# Side-chain substitutions in a minibinder against hydroxyisourate hydrolase

The target was hydroxyisourate hydrolase from Pseudomonadota.

Target sequence: MPGISVHVVDVSRGLPARGMRVEVTRIEPDGTRRRVGGGEIGDGGLLDDGALGRGDGVIAGLYEVELAVGDWFRAQGVDVGQPAFQESIVYRFGHAVPAEHVHLPIKLSPWGVSVWRGH

Starting binder sequence: SNMKKKITPEILKELEEALEDVDESDYGALSETLLKFFKKKGMTEWYVAAVMDLDELRENSEEFADLIEEKKKEFFN

The predicted pose of the binder on its target:
């Protein structure tokens, strides 16, 4: 199935990063940027963008997901400073086959991040 | 990970029953169900492994890892 899904969990507390702001952009071949999706992480830890998750507007190309990590940890009451060491996380990835789904599980703590392509 | 409580056959059976009602086209619903299930049992580290780290999950329970891998294939295929 086509689509892009993003799953964010705060592993320092074992909880989904509910409410974290996320943006997904496509980097056009000429370098221009097109927003293809975004919103907040929902109760289950997934980016709340059903259209993106189903593949609406997804074509082959380069993409970035950007996570508003610093703001989120501060809102959780975690003292990460200003700016936080991880104020935002940007992960650039390729999506070569639009019929395939790209799932990104993202593990976060105040000082670290782990991203890979899920299956 | 801090896997203090183990996945027993009884817990796996309860989990399979909880997952029967989940819309297989809705990975968010799967994730919410896993979170609620393991939070109720005080086992949220298993939720984190299930949704984030299949290798770690498998190291601690091959049976649960097989179940999760199978559910993800149904969703992501």
């Amino acid at each position: 199935m086509p689509g892009i899904s993003v799953h964010v969990v705060d592993v320092s507390r074992g909880l989904p990063a509910r409410g974290m702001r996320v943006e997904v952009t496509r980097i056009e071949p000429d370098g221009t940027r097109r927003r293809v999706g975004g919103g907040e992480i929902g109760d289950g830890g997934l980016l709340d963008d059903g259209a993106l998750g189903r593949g609406d507007g997804v074509i082959a190309g380069l993409y970035e997901v950007e996570l508003a990590v610093g703001d989120w940890f501060r809102a959780q009451g975690v003292d990460v400073g200003q700016p936080a060491f991880q104020e935002s996380i940007v992960y650039r990835f390729g999506h070569a086959v639009p019929a395939e789904h790209v799932h990104l599980p993202i593990k976060l703590s105040p000082w670290g991040v782990s991203v890979w392509r899920g299956h | 990970s801090n896997m203090k409580k183990k996945i027993t056959p009884e817990i796996l059976k309860e989990l399979e029953e909880a997952l029967e009602d989940v819309d297989e086209s809705d990975y968010g619903a799967l994730s919410e169900t896993l979170l609620k299930f393991f939070k109720k049992k005080g086992m949220t580290e298993w939720y984190v492994a299930a949704v984030m780290d299949l290798d770690e999950l498998r190291e601690n329970s091959e049976e649960f890892a097989d179940l999760i891998e199978e559910k993800k294939k149904e969703f992501f295929n």

All structures and binding effects described here were predicted by computation, and none was measured.

## 1. V48R

Binder V48, on helix 3, rested against target G14. The predicted effect of V48R was a large loss of binding, so the starting design remained the parent. The mutant had no reliable pose, perhaps because a long, charged arginine could not fit where valine lay close to the target backbone.

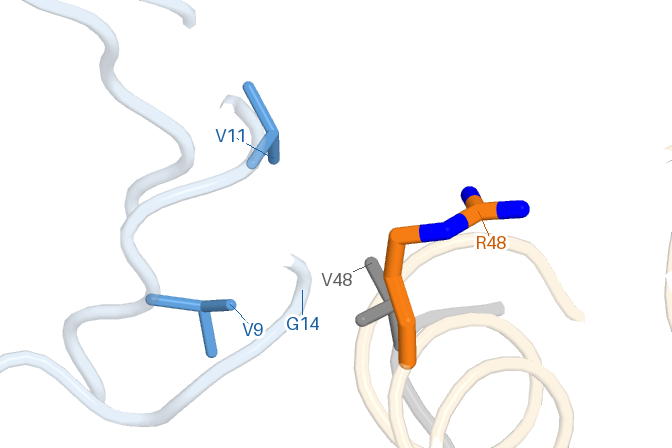
V48R near target V9, V11 and G14, with the old side chain gray, the new one orange and target residues blue. Here and below, any dashes link polar atoms that lie close in one sampled model; the discussion ignores those that don't recur across predictions.

## 2. L35Y

Binder L35, on helix 2, touched target P16. L35Y appeared to raise predicted affinity, and this mutant became the parent. Tyrosine reached target L15 as well as P16, suggesting that its broad ring covered this nonpolar patch more fully. Binder Y47 also gained contact with target V9, and binder M52 with target W116.

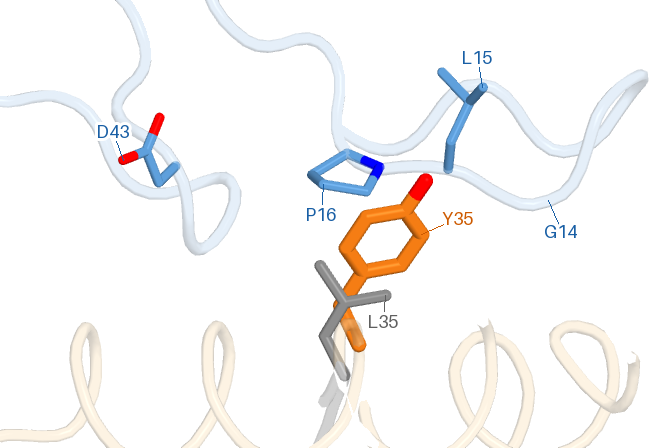
L35Y beside target G14, L15, P16 and D43.

## 3. T44R+E62P

Binder T44, on helix 3, grazed target R13 and G14, while E62, on helix 5, made no lasting contact. Against the parent, T44R+E62P was predicted to give a better binder, and both substitutions were carried forward. R44 additionally brushed target L15, and P62 stayed off the interface. These light contacts did not explain the gain, and neither substitution could be credited alone.

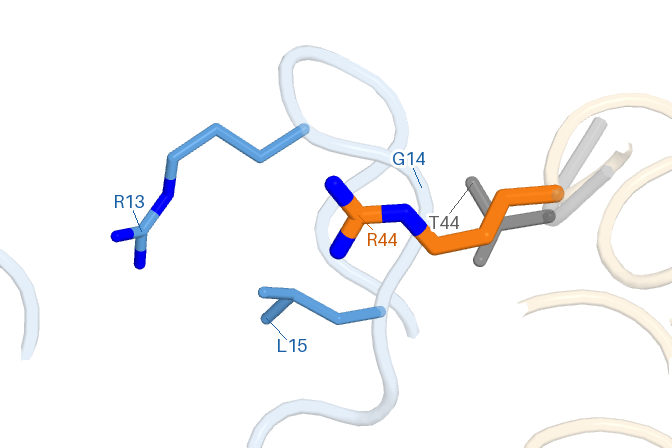
T44R beside target R13, G14 and L15.

## 4. Y35L+M52I

Binder Y35 covered target L15 and P16, and M52, on helix 3, nestled among target H7, V9, P105, I106, K107 and W116. With Y35L+M52I, the design was expected to bind far less strongly, and the parent stayed. No dependable pose emerged. Undoing the tyrosine gain probably contributed, and branched isoleucine may have fitted poorly where flexible methionine had sat.

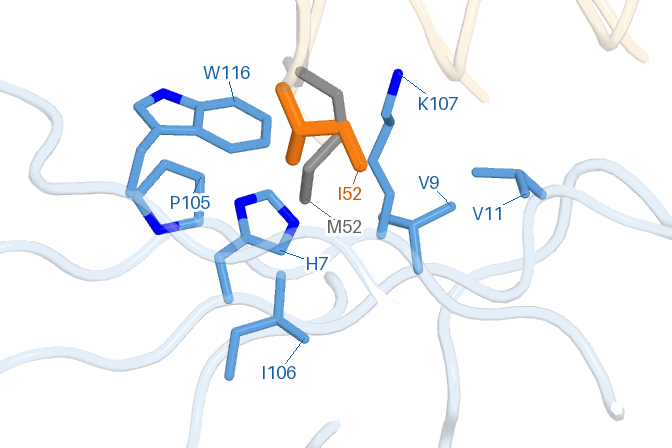
M52I among target H7, V9, P105, I106, K107 and W116.

## 5. Y35V

Binder Y35 lay across target L15 and P16. Carrying Y35V, the binder was predicted to bind far worse than the parent. Valine kept P16 but lost L15, probably being too short to span both. New contacts from binder R44 to target L15 and binder V48 to target V9 did not compensate.

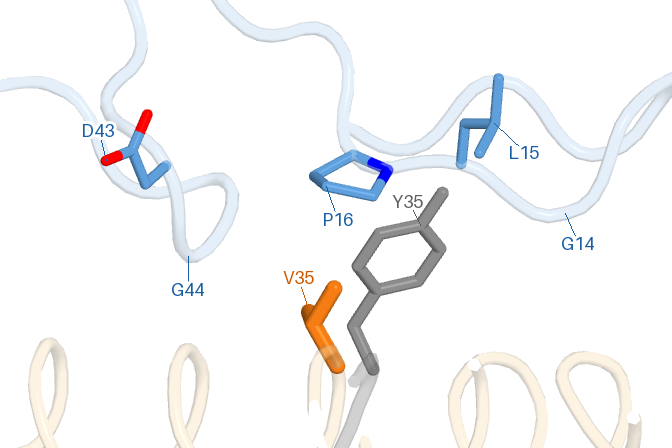
Y35V near target L15, P16, D43 and G44.

## 6. M52F

Binder M52 occupied the site lined by target H7, V9, P105, I106, K107 and W116. The computed effect of M52F was weaker binding. Phenylalanine exchanged target H7 for V11, while binder S31 lost its hydrogen bonds to target H7 and the G44 backbone, and binder Y35 lost target L15. The rigid ring may have nudged helix 2 out of place.

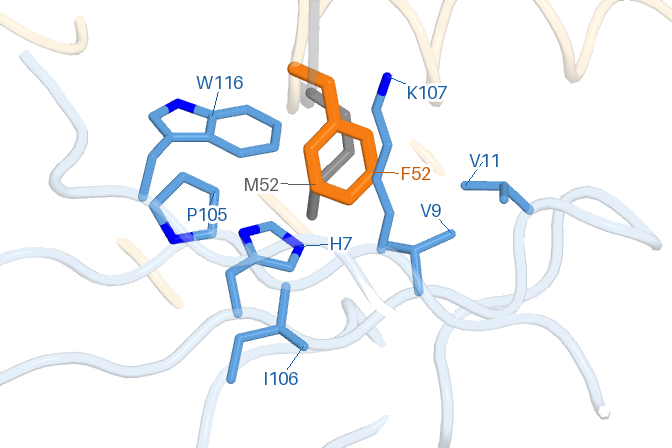
M52F among target H7, V9, V11, P105 and W116.

## 7. F76V

Binder F76, on helix 5, sat against target H101, H103 and H119. F76V seemed to leave modelled affinity lower. Valine only skimmed H119, although binder Y27 gained contact with target H7. A small side chain apparently could not replace the broad surface that phenylalanine offered the histidine rings.

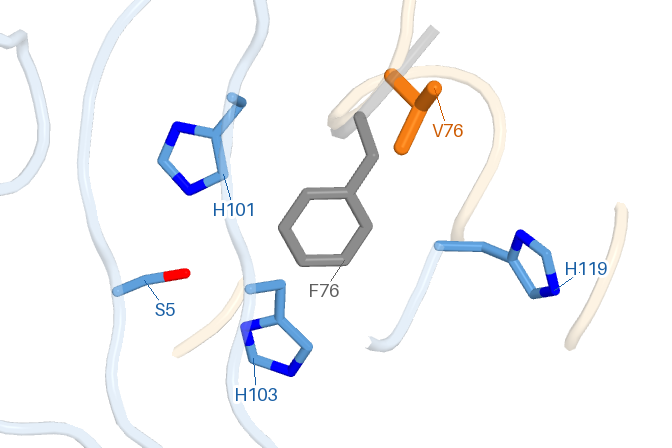
F76V near target S5, H101, H103 and H119.

## 8. Y27S

Binder Y27, on helix 2, leaned on target L46 and H103. Compared with the parent, Y27S was predicted to make a much poorer binder. Serine retained only a glancing contact with L46, suggesting that the ring's bulk was needed to bridge these target residues.

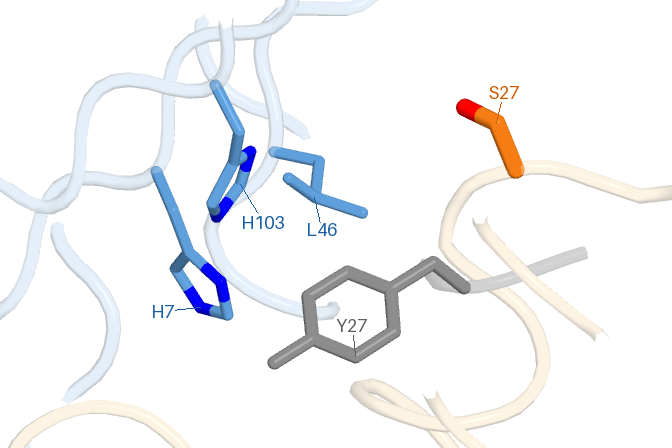
Y27S beside target H7, L46 and H103.

## 9. F75M+F76D

Binder F75 scarcely reached target M1, while F76 met target H101, H103 and H119. After F75M+F76D, the design was expected to bind less strongly. Neither new residue held a steady contact. Binder Y27 traded target H103 for H7, and binder R44 gained target G14. Uncovering the histidines was a plausible cause, as with F76V, though F75M may have contributed.

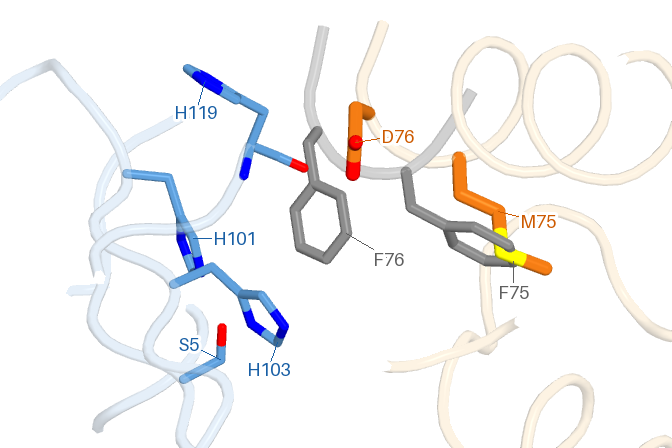
F75M+F76D with target S5, H101, H103 and H119.

## 10. D53E+F76H

Binder D53, in a loop, formed a salt bridge with target K107, and F76 contacted target H101, H103 and H119. Carrying D53E+F76H, the binder fared far worse than the parent in predicted binding and could not be placed reliably. Longer glutamate may have strained the salt bridge, or polar histidine may have replaced phenylalanine poorly; the effects could not be separated.

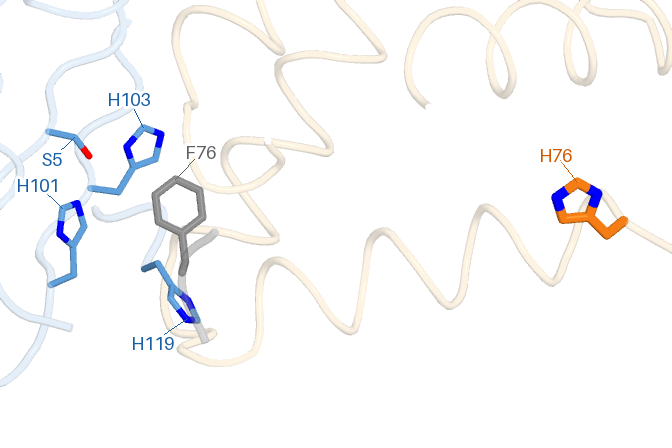
F76H laid onto the parent's pose, near target H101, H103 and H119.

## 11. Y27L+E32F

Binder Y27 touched target L46 and H103, while E32, also on helix 2, lay against the like-charged target D43. The predicted effect of Y27L+E32F was sharply reduced binding. The pose was uncertain. Losing the tyrosine ring or pressing a nonpolar ring against aspartate could each have been costly.

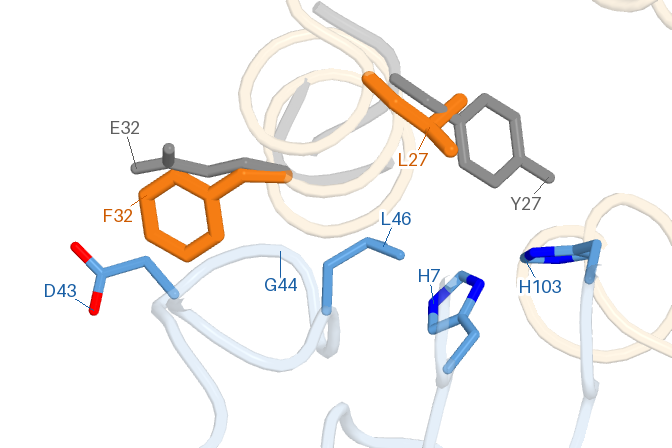
Y27L+E32F laid onto the parent's pose, near target D43, L46 and H103.

## 12. Y35H+F75D

Binder Y35 spanned target L15 and P16, and F75 grazed target M1. Y35H+F75D appeared to lower computed affinity. Both new residues kept those contacts. Binder Y27 moved from target H103 to H7, while binder R44 and Y47 gained target G14 and L15, respectively. The contacts gave no clear explanation, though histidine's smaller, more polar ring may have suited the patch less.

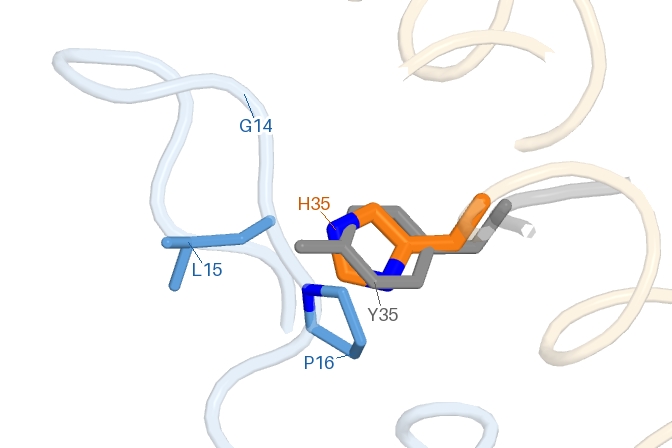
Y35H beside target G14, L15 and P16.

## 13. V51N

Binder V51, on helix 3, touched target H7. Against the parent, V51N was predicted to leave a far poorer binder. No trustworthy pose was found, possibly because asparagine put a polar amide in a sheltered spot without hydrogen-bond partners.

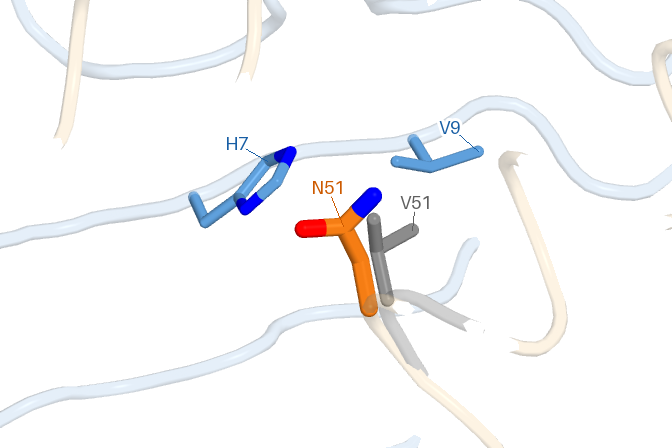
V51N beside target H7 and V9.

## 14. E32K

Binder E32 pressed against target D43, bringing negative charges together. With E32K, the design was expected to bind less strongly. Lysine kept the contact and formed a salt bridge with D43, so the contacts did not explain the loss. An attractive charge pair was no guarantee of improvement.

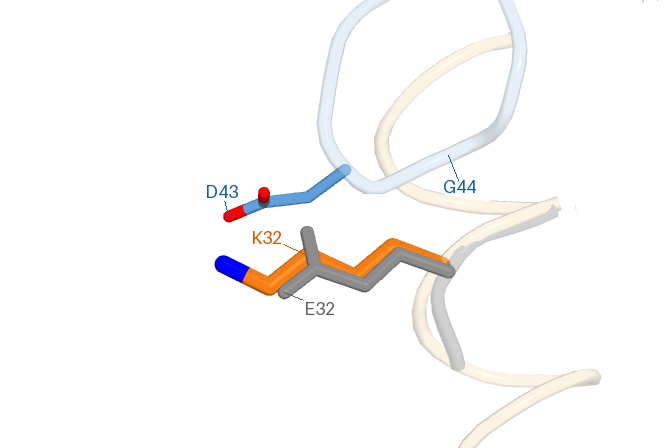
E32K beside target D43 and G44.

## 15. V51M+M52D

Binder V51 and M52 both touched target H7, with M52 also reaching V9, P105, I106, K107 and W116. Carrying V51M+M52D, the binder was predicted to bind far worse than the parent.

The pose shifted. M51 kept target H7 and made a backbone hydrogen bond to target H103. D52 hydrogen-bonded to both histidines and touched target P105, but left the rest of methionine's site. Binder S31 lost its hydrogen bonds, while binder Y27 met target S5 and binder Y35 met target D43 and G44. A charge in a largely nonpolar site may have forced the move, though this mutant alone could not establish that.

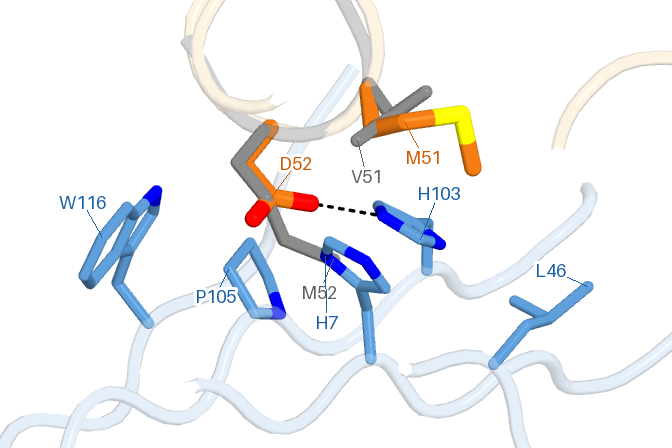
V51M+M52D with the parent laid onto the new pose, near target H7, H103, P105 and W116.

## 16. V51M

Binder V51, next to target H7, was now replaced by methionine alone. The predicted effect of V51M was improved binding, and the mutant became the parent. M51 still touched H7, while binder Y27, R44 and Y47 gained target H7, G14 and L15, respectively. The longer nonpolar side chain may have seated both helices more snugly. This result also pointed to M52D as the source of the previous loss.

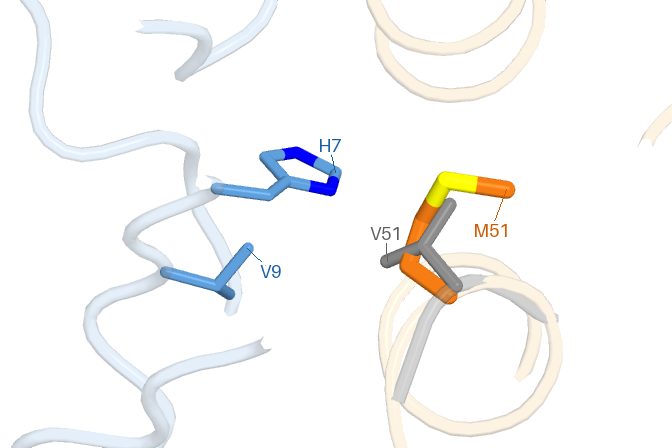
V51M beside target H7 and V9.

## 17. S31T+F76L

Binder S31, on helix 2, hydrogen-bonded to target H7 and the G44 backbone, and F76 covered target H101, H103 and H119. S31T+F76L seemed to leave predicted affinity lower.

L76 kept the histidine contacts. T31 kept the G44 bond but merely touched H7, which bonded to binder Y47 instead. Binder Y27 lost target H7 and H103, and binder R44 rearranged along target G14 and L15. Threonine's extra methyl may have crowded the site, though leucine could have shared the blame.

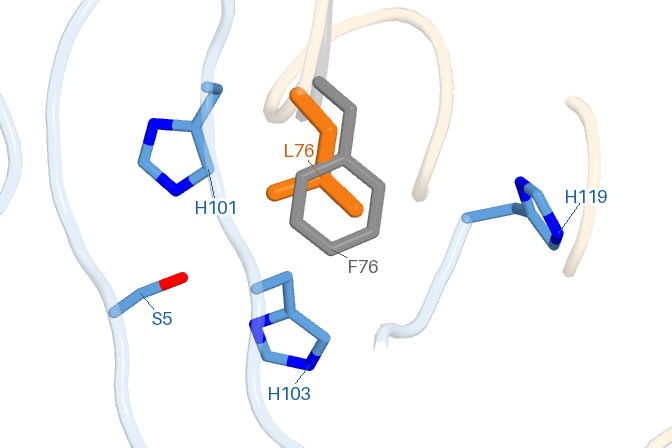
F76L near target S5, H101, H103 and H119.

## 18. Y47K+M51N

Binder Y47, on helix 3, lay over target V9, L15 and P16, and M51 touched target H7. Relative to the parent, Y47K+M51N was predicted to give a much poorer binder, with no credible pose. Both substitutions made nonpolar contacts polar. Asparagine at 51 had already been damaging alone, so the lysine's own cost remained unknown.

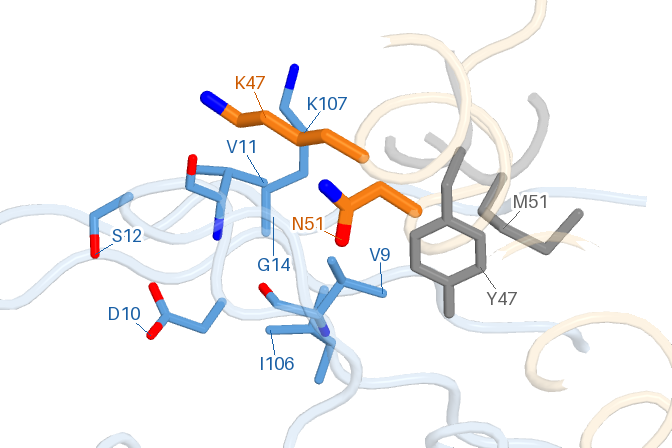
Y47K+M51N laid onto the parent's pose, near target V9, V11, G14 and K107.

## 19. S31N

Binder S31 sat against target G44, hydrogen-bonding to its backbone and to target H7. With S31N, the design was expected to bind far less strongly, and the parent was kept. Its placement was unreliable. Asparagine can also form hydrogen bonds, but was probably too large to reproduce serine's geometry.

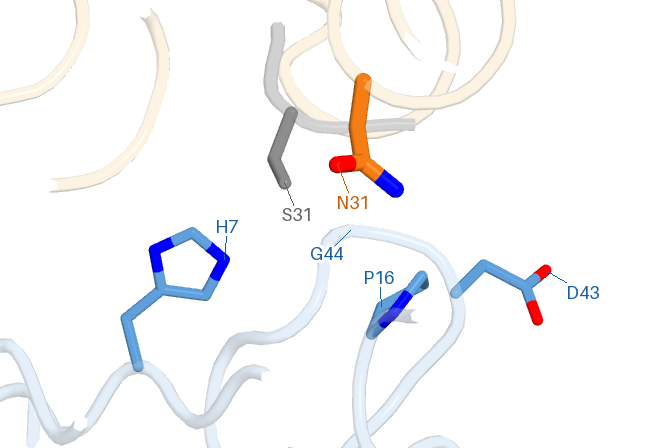
S31N near target H7, P16, D43 and G44.

## The final design and what the target wants

The best design was mutant 16, carrying L35Y+T44R+V51M+E62P. It was predicted to bind far better than the start, and its interface was modelled with confidence.

Final binder sequence: SNMKKKITPEILKELEEALEDVDESDYGALSETLYKFFKKKGMREWYVAAMMDLDELRENSPEFADLIEEKKKEFFN

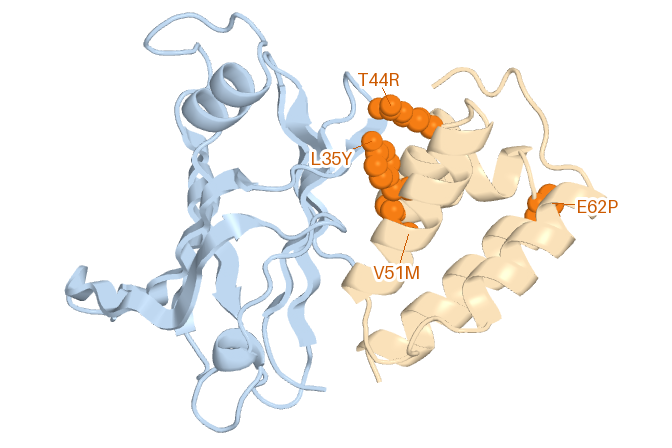
The final complex, with the target pale blue, the binder pale orange and side chains that differ from the start as orange spheres.

The predictions favored flexible, nonpolar side chains on binder helix 3: M51 against target H7, and M52 in the site running from target H7 and V9 to P105 and W116. Beside them, binder Y47 covered target V9, L15 and P16, and small V48 fitted against target V11 and G14. Binder R44 hydrogen-bonded to the target R13 backbone in the final model, though its benefit was never separated from that of P62.

Around this center, the predictions favored large aromatic residues: binder Y35 over target L15 and P16, Y27 against target H7, L46 and H103, and F76 on target H101, H103 and H119. They also favored a small serine at binder position 31, linking target H7 and the G44 backbone.

They disfavored shrinking those aromatic residues, asparagine at binder position 31 or 51, arginine at 48, and phenylalanine or, apparently, aspartate at 52. Lysine at 32 also lowered predicted binding, despite its salt bridge to target D43.